Researcher: The target is the meromycolate extension acyl carrier protein from Corynebacterium.

Target sequence: MSSDFSAALQAHFNSQQEATSPKDSDTYGQLTALIEKVSGVDSESIERDARLADLGISSLALVELTVRAEEAFKVQFDEGTVLNFDTVGDVAAYIDERKD

Starting binder sequence: VSKSFIRWLIRKLEKILEEIERKLRRLRREKGREARREIEELEKEKEKVEELLKILMKKLEKQ

Modeller: All structures and binding outcomes here are computed predictions, not experimental measurements.

Researcher: Assume the binder receives Phe5→Ile, Ile16→Val and Val49→Ser. Is binding predicted to drop?

Modeller: Yes, it is predicted to drop, so the starting design remains the incumbent, the best so far. On the binder's first helix, Phe5 nestles among target Thr66, Phe77, Asp78, Glu79 and Val82, and Ile16 covers target Ser59 and Leu60. Val49, on its second helix, also meets Leu60. The mutant cannot be placed reliably, perhaps because all three mutations shrink a nonpolar side chain.

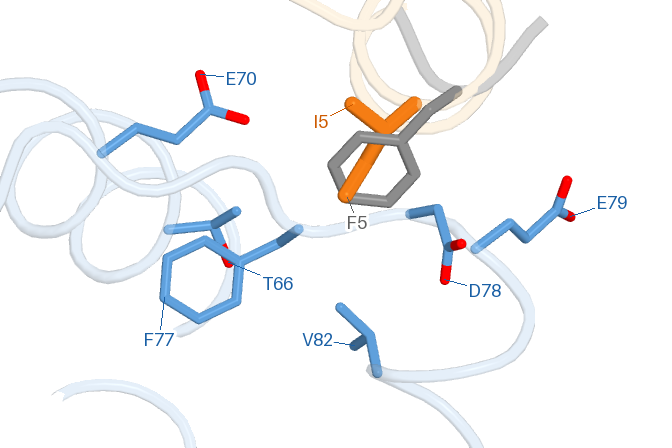
Phe5→Ile near target Thr66, Phe77 and Val82, with the old side chain gray, the new one orange and target residues blue. Here and below, any dashes link polar atoms that lie close in one sampled model; the description keeps to bonds found in a majority of the models.

Researcher: What is expected of Leu9→Tyr, Ile16→Trp and Glu51→Tyr?

Modeller: Binding is likely much impaired. In the incumbent, Leu9 rests against target Val63, and Glu51 forms a salt bridge with target Arg68. No dependable complex emerges for the mutant. Large rings at 9 and 16 may crowd the target's helix, and tyrosine cannot supply Glu51's charge.

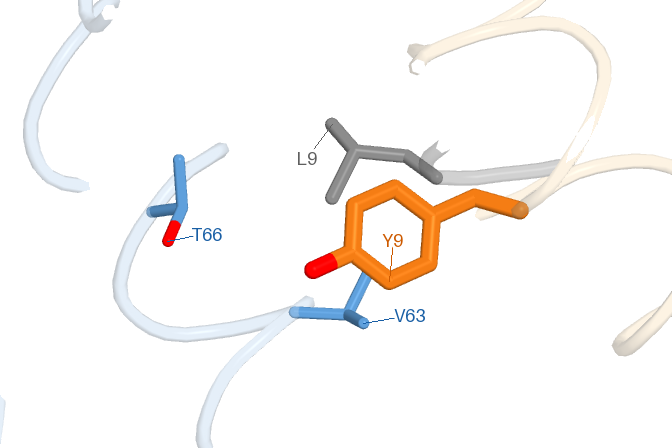
Leu9→Tyr beside target Val63 and Thr66.

Researcher: Is the mutant with Ser2→Arg and Trp8→Lys a better binder?

Modeller: Yes, it is predicted to be better and becomes the incumbent. Ser2 has no lasting contact, whereas Arg2 pairs with target Glu70, lies against Gln76 and hydrogen-bonds to the Phe77 backbone. Lys8 trades tryptophan's hydrogen bond to target Glu79 for a salt bridge, giving up Val82. Binder Lys59 also gains a bridge to Glu70. Positive charge plausibly suits this acidic patch, though neither mutation can claim the credit alone.

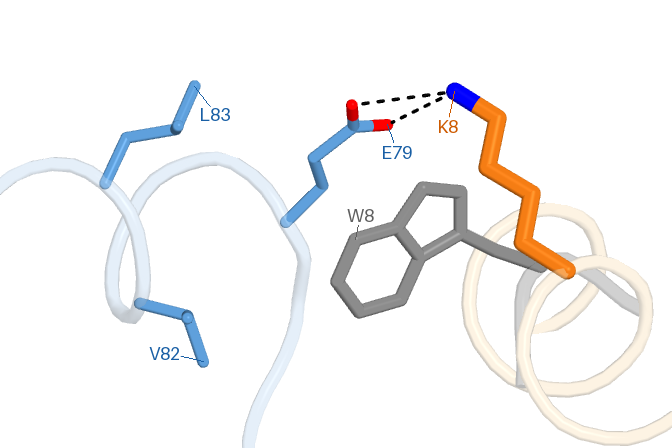
Trp8→Lys beside target Glu79, Val82 and Leu83.

Researcher: Phe5→His, Lys48→Val and Leu56→Arg: keep or toss?

Modeller: Toss; predicted binding worsens sharply, and the mutant's position is uncertain. The incumbent's Lys48 lies along target Leu60 and bridges to Glu64, while its Leu56 covers target Val67. Valine cannot make that bridge, and histidine and arginine bring polarity to spots that may prefer hydrocarbon.

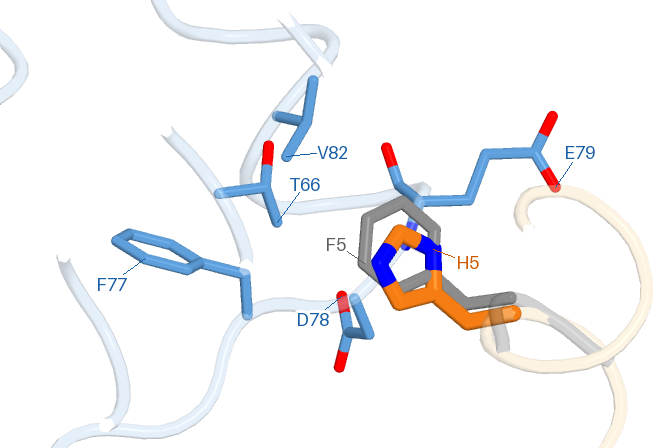
Phe5→His near target Thr66, Phe77 and Val82, with the mutant laid onto the earlier design's pose.

Researcher: What's the binding outcome of Leu9→Phe with Ile55→Ala?

Modeller: A large predicted reduction. Binder Leu9 and Ile55 sit against target Val63 and Val67, a helical turn apart. The mutant has no trustworthy placement, but adding bulk at one valine while removing it at the other could spoil the fit.

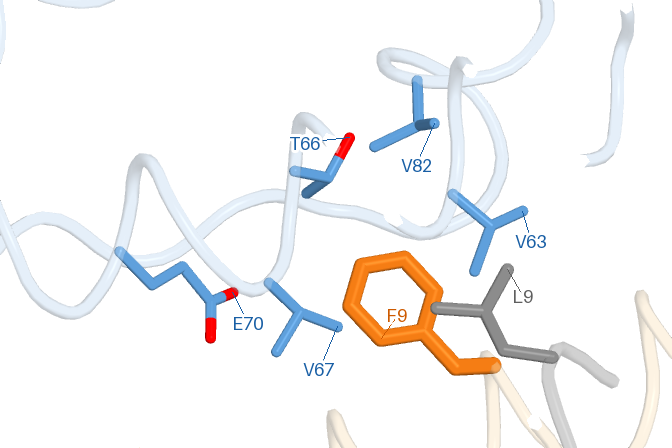
Leu9→Phe near target Val63, Thr66 and Val67.

Researcher: Assume Lys8→Met, Lys12→Thr and Glu45→Asp are introduced. Does predicted binding fall?

Modeller: No, it is predicted to stay about level, and the incumbent stands. Met8 loses lysine's hold on target Glu79, while Thr12 settles against target Val63, which Lys12 only grazes. Asp45 meets target Leu60 as Glu45 does. The loss and gain may cancel.

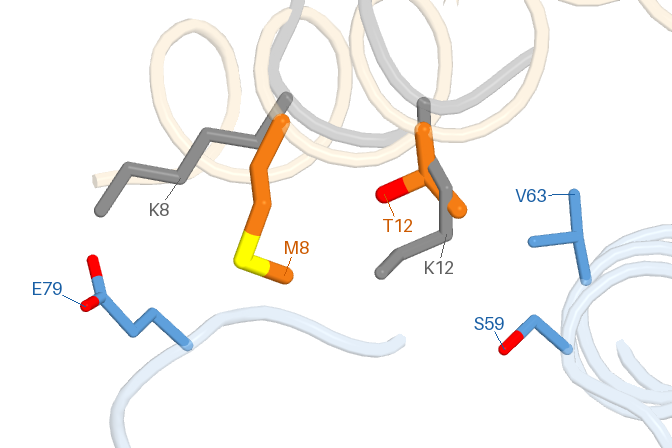
Lys12→Thr and Lys8→Met with target Ser59, Val63 and Glu79.

Researcher: How should Arg2→Val, Lys8→Ile and Ile16→Phe compare with the incumbent?

Modeller: Binding is likely impaired. Val2 still touches target Gln76 but loses the Glu70 bridge and the Phe77 hydrogen bond. Ile8 hardly reaches target Glu79, and Phe16 covers the same target residues as isoleucine. Removing positive charges from an acidic region is a plausible cause.

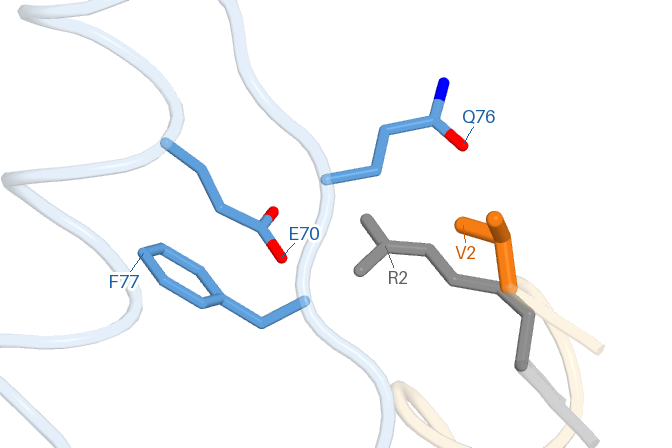
Arg2→Val beside target Glu70, Gln76 and Phe77.

Researcher: Do Leu13→Ile, Val49→Tyr and Lys59→Asp make a better binder?

Modeller: No, a far poorer one in the prediction. Ile13 and Tyr49 retain their predecessors' contacts with target Val63 and Leu60, respectively. At binder position 59, however, a salt bridge gives way to a negative charge close to target Glu70. Repulsion is the clearest suspect, although the shape changes may contribute.

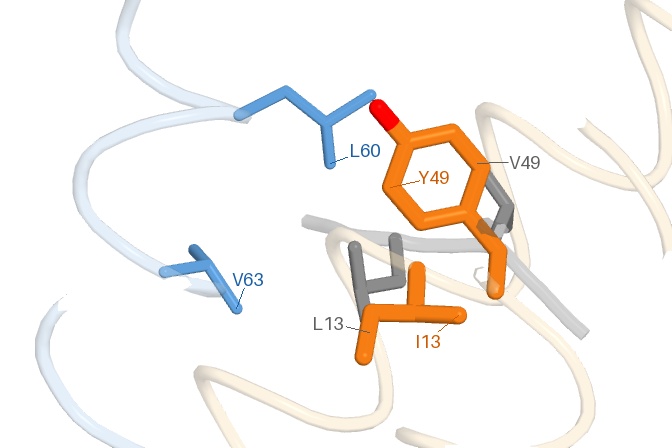
Leu13→Ile and Val49→Tyr with target Leu60 and Val63.

Researcher: Keep or toss Lys15→Gly, Lys23→Ser and Lys48→Val?

Modeller: Either; predicted binding is about the same, so the incumbent stays. Binder positions 15 and 23 make no persistent target contact before or after. Val48 loses the bridge to target Glu64 and only skims Leu60 and Glu64, which suggests that this bridge is dispensable.

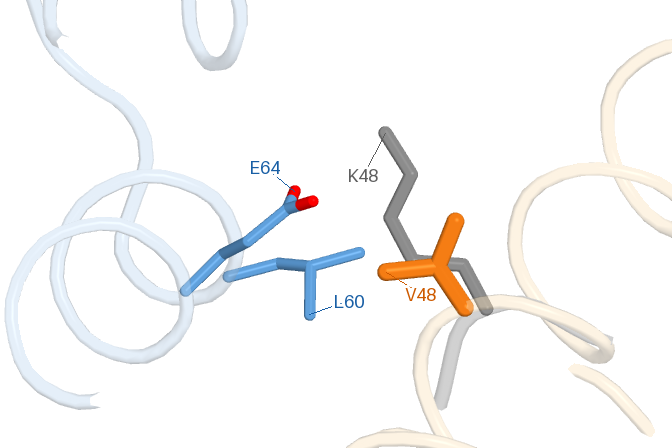
Lys48→Val beside target Leu60 and Glu64.

Researcher: What happens with Glu45→Asp, Glu51→Arg and Leu56→Val?

Modeller: A predicted improvement, and all three carry forward. Asp45 stays against target Leu60, Arg51 gives up the bridge to target Arg68 without finding another partner, and Val56 scarcely reaches target Val67. These contacts don't explain the gain. A more positive binder might suit this acidic target, but that is conjecture.

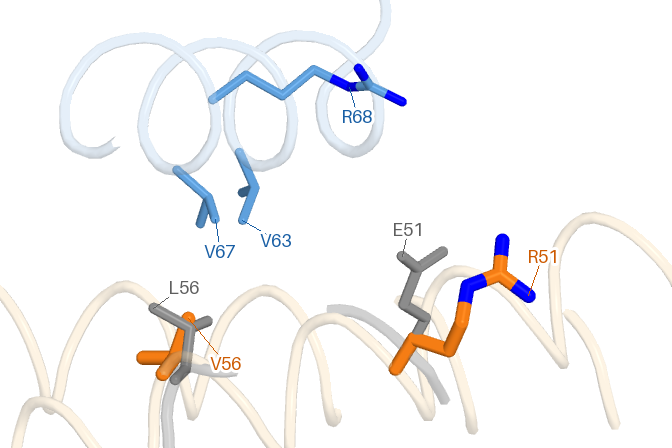
Leu56→Val and Glu51→Arg with target Val63, Val67 and Arg68.

Researcher: Suppose we introduce Lys8→Trp, Val56→Leu and Lys59→Arg. Is binding expected to drop?

Modeller: Yes, a drop is predicted. Trp8 lies against target Glu79, with a hydrogen bond replacing the salt bridge. Leu56 restores contact with target Val67, and Arg59 preserves the pairing with target Glu70. The lost charge at 8 might matter, but the contacts offer no clear explanation.

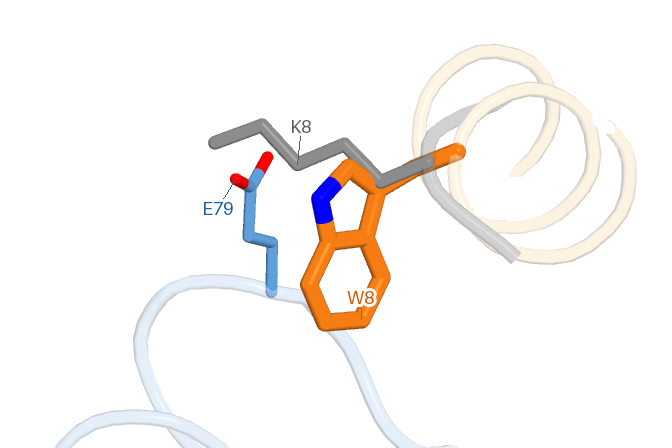
Lys8→Trp beside target Glu79.

Researcher: Give me the expected outcome of Ile16→Val, Lys48→Arg and Leu52→Phe.

Modeller: Binding is likely far weaker, with no reliable bound arrangement. The incumbent's Leu52 fits against target Glu64 and Val67, where a rigid ring may be awkward. Val16 offers less surface to target Ser59 and Leu60, and Arg48 keeps lysine's charge in a bulkier form. Their effects cannot be separated.

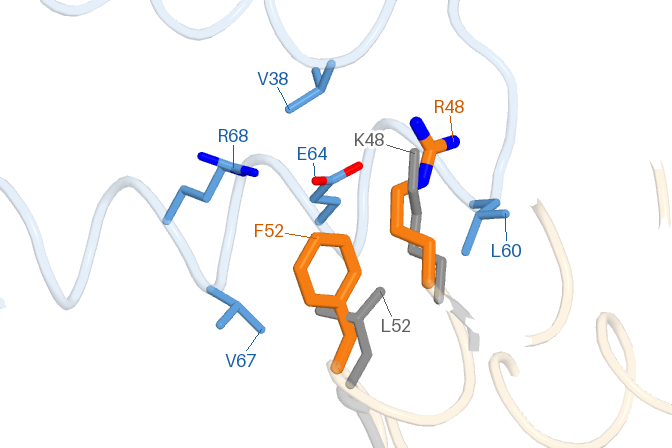
Leu52→Phe and Lys48→Arg near target Leu60, Glu64 and Val67, with the mutant laid onto the earlier design's pose.

Researcher: Is the version with Lys8→Arg, Lys12→Val and Gln63→Leu better than the incumbent?

Modeller: No, it is predicted to be poorer. Arg8 stays positive but loses the salt bridge, only brushing target Glu79. Val12 touches target Val63, as Lys12 does in this incumbent. At the binder's tail, Leu63 loses glutamine's faint contact with target Gln76. The right charge may help little without the right geometry.

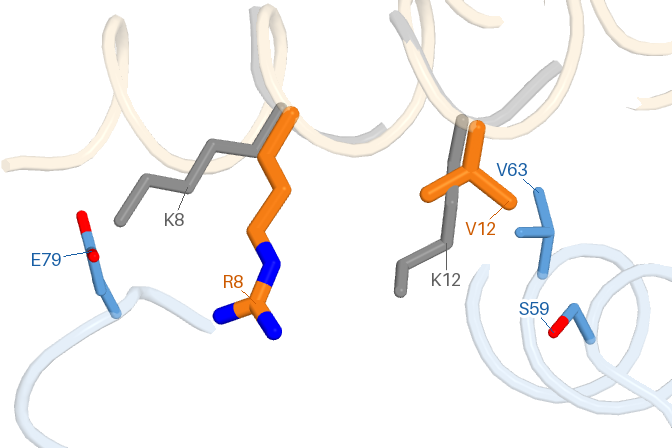
Lys8→Arg and Lys12→Val with target Ser59, Val63 and Glu79.

Researcher: Phe5→Tyr, Leu52→Ala and Lys59→Phe: keep or toss?

Modeller: Toss; computed binding is much worse, and the docking is unreliable. Tyrosine adds a hydroxyl where binder Phe5 is closely surrounded, alanine removes most of the side chain facing target Glu64 and Val67, and phenylalanine cannot bridge to target Glu70. Any of these could hurt.

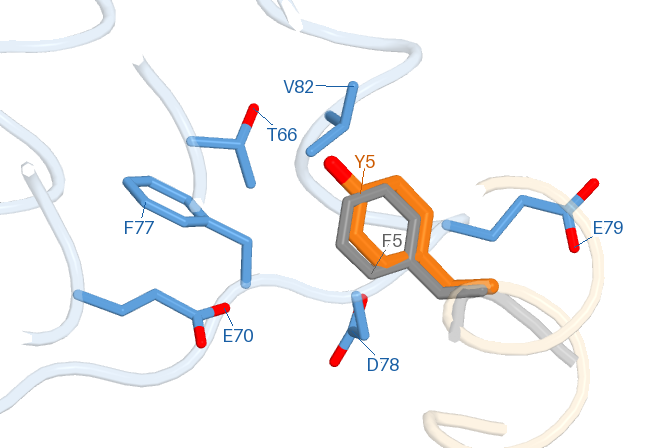
Phe5→Tyr near target Thr66, Phe77 and Val82, with the mutant laid onto the earlier design's pose.

Researcher: What's the outcome of Lys8→Trp with Lys59→Arg?

Modeller: A predicted reduction. Trp8 touches target Glu79 with neither a salt bridge nor a hydrogen bond, and binder Lys12 loses target Val63. Arg59 keeps the Glu70 bridge, adding contact with target Val67 and a hydrogen bond to its backbone. Those additions apparently don't compensate.

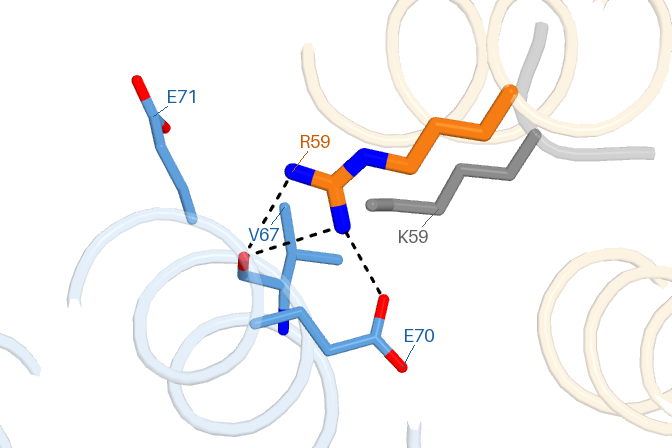
Lys59→Arg beside target Val67, Glu70 and Glu71.

Researcher: Assume Lys8→Tyr, Leu13→Val and Ile55→Phe. Is binding predicted to decline?

Modeller: Yes, steeply, and the model finds no convincing placement. Tyr8 cannot form lysine's bridge to target Glu79. Val13 has less reach than the leucine covering target Val63, while Phe55 may be too bulky for isoleucine's place against target Val67.

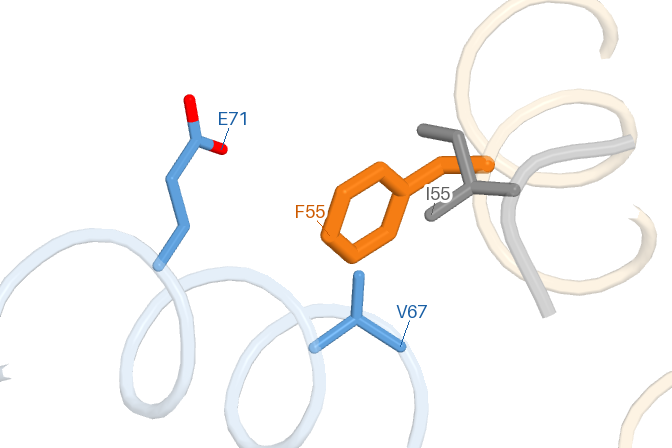
Ile55→Phe beside target Val67 and Glu71.

Researcher: What do you expect from Arg2→Tyr, Val49→Lys and Ile55→Leu?

Modeller: Binding is likely severely impaired, and the complex is poorly defined. Tyr2 lacks the charge that pairs arginine with target Glu70, and Lys49 puts a charge where valine meets the nonpolar target Leu60. Leu55 is a milder change of shape beside target Val67, but cannot be ruled out.

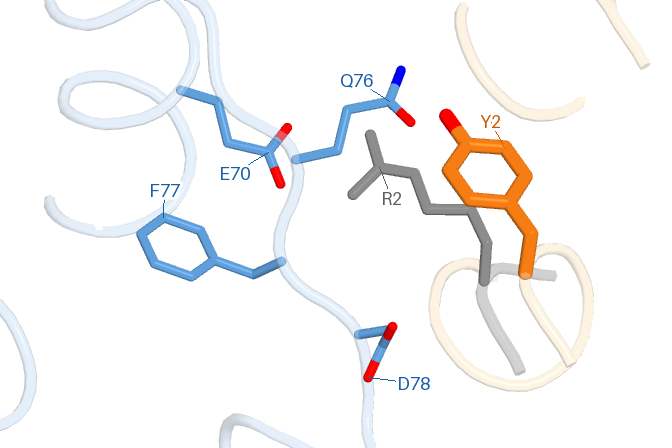
Arg2→Tyr near target Glu70, Gln76 and Phe77, with the mutant laid onto the earlier design's pose.

Researcher: Does Lys8→Trp with Val56→Leu give a better binder?

Modeller: No, it is modelled as poorer. Trp8 trades the salt bridge for a hydrogen bond to target Glu79 and spreads over Val82 and Leu83, while Leu56 regains target Val67. However, binder Arg2 loses its hydrogen bond to Phe77, Lys12 leaves Val63 and Ile55 leaves Val67. Local gains may come at a cost elsewhere.

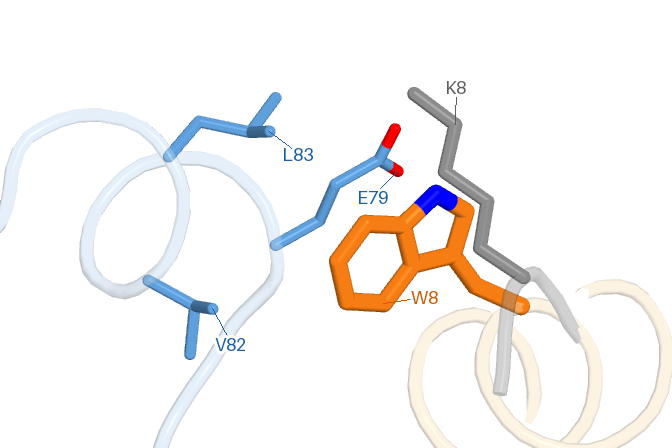
Lys8→Trp with target Glu79, Val82 and Leu83.

Researcher: Keep or toss Val1→Ser, Lys8→Trp and Val56→Leu?

Modeller: Keep; predicted binding improves, and this becomes the incumbent. Trp8 and Leu56 make the same contacts as in the previous mutant. Val1 brushes target Asp78 and Glu79, whereas Ser1 has no steady partner. Binder Leu9 gains target Thr66, while the Arg2 hydrogen bond, Ile55's contact with Val67 and Lys59's bridge to Glu70 disappear. Only Val1→Ser separates these two mutants, so it makes the difference in this background. The contacts don't show why, though serine may favorably cap the first helix.

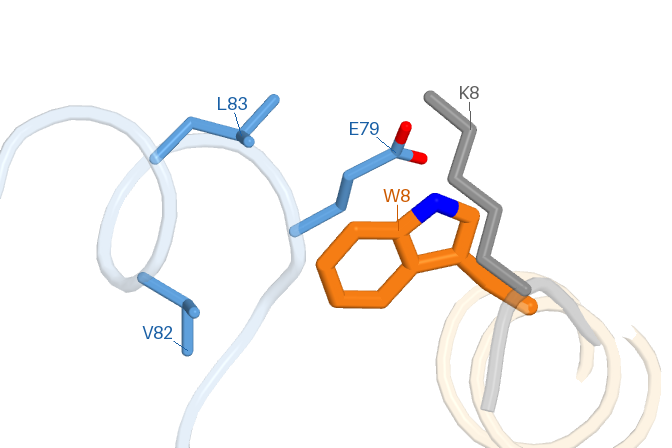
Lys8→Trp against target Glu79, Val82 and Leu83.

Researcher: Which design is best overall?

Modeller: That last mutant, which has a confidently modelled interface and is predicted to bind far better than the start. Its net mutations are Val1→Ser, Ser2→Arg, Glu45→Asp and Glu51→Arg.

Final binder sequence: SRKSFIRWLIRKLEKILEEIERKLRRLRREKGREARREIEELEKDKEKVERLLKILMKKLEKQ

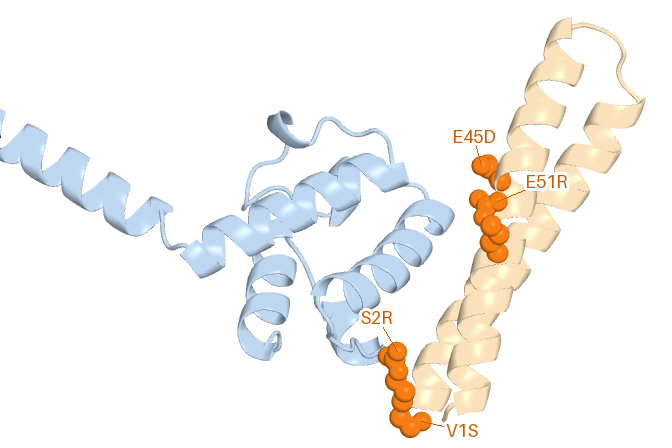
The whole final complex, with the target pale blue, the binder pale orange and side chains that differ from the start as orange spheres.

Researcher: What does this target want from a binder?

Modeller: The predictions favor two helices laying nonpolar side chains along target Leu60, Val63, Thr66 and Val67. Medium-sized aliphatic residues do this: binder Leu9, Leu13, Ile16, Val49, Leu52 and Leu56, with Asp45 and Lys48 also touching Leu60. Binder Phe5 supplies an unsubstituted ring between target Thr66, Phe77 and Val82, and Arg2 provides a long, positive partner for target Glu70. Position 8 can take lysine to pair with target Glu79, or tryptophan to reach Val82 and Leu83 as well, but restoring tryptophan comes out ahead only alongside Ser1. The bridges to target Glu64 and Arg68 appear optional.

The predictions disfavor replacing Phe5 or Arg2, aromatic rings at 9, 16, 52 or 55, shrinking or charging the residues at 13, 16, 49 and 52, and an acid facing target Glu70. Since these mutations come in combinations, each is a caution rather than an isolated cause.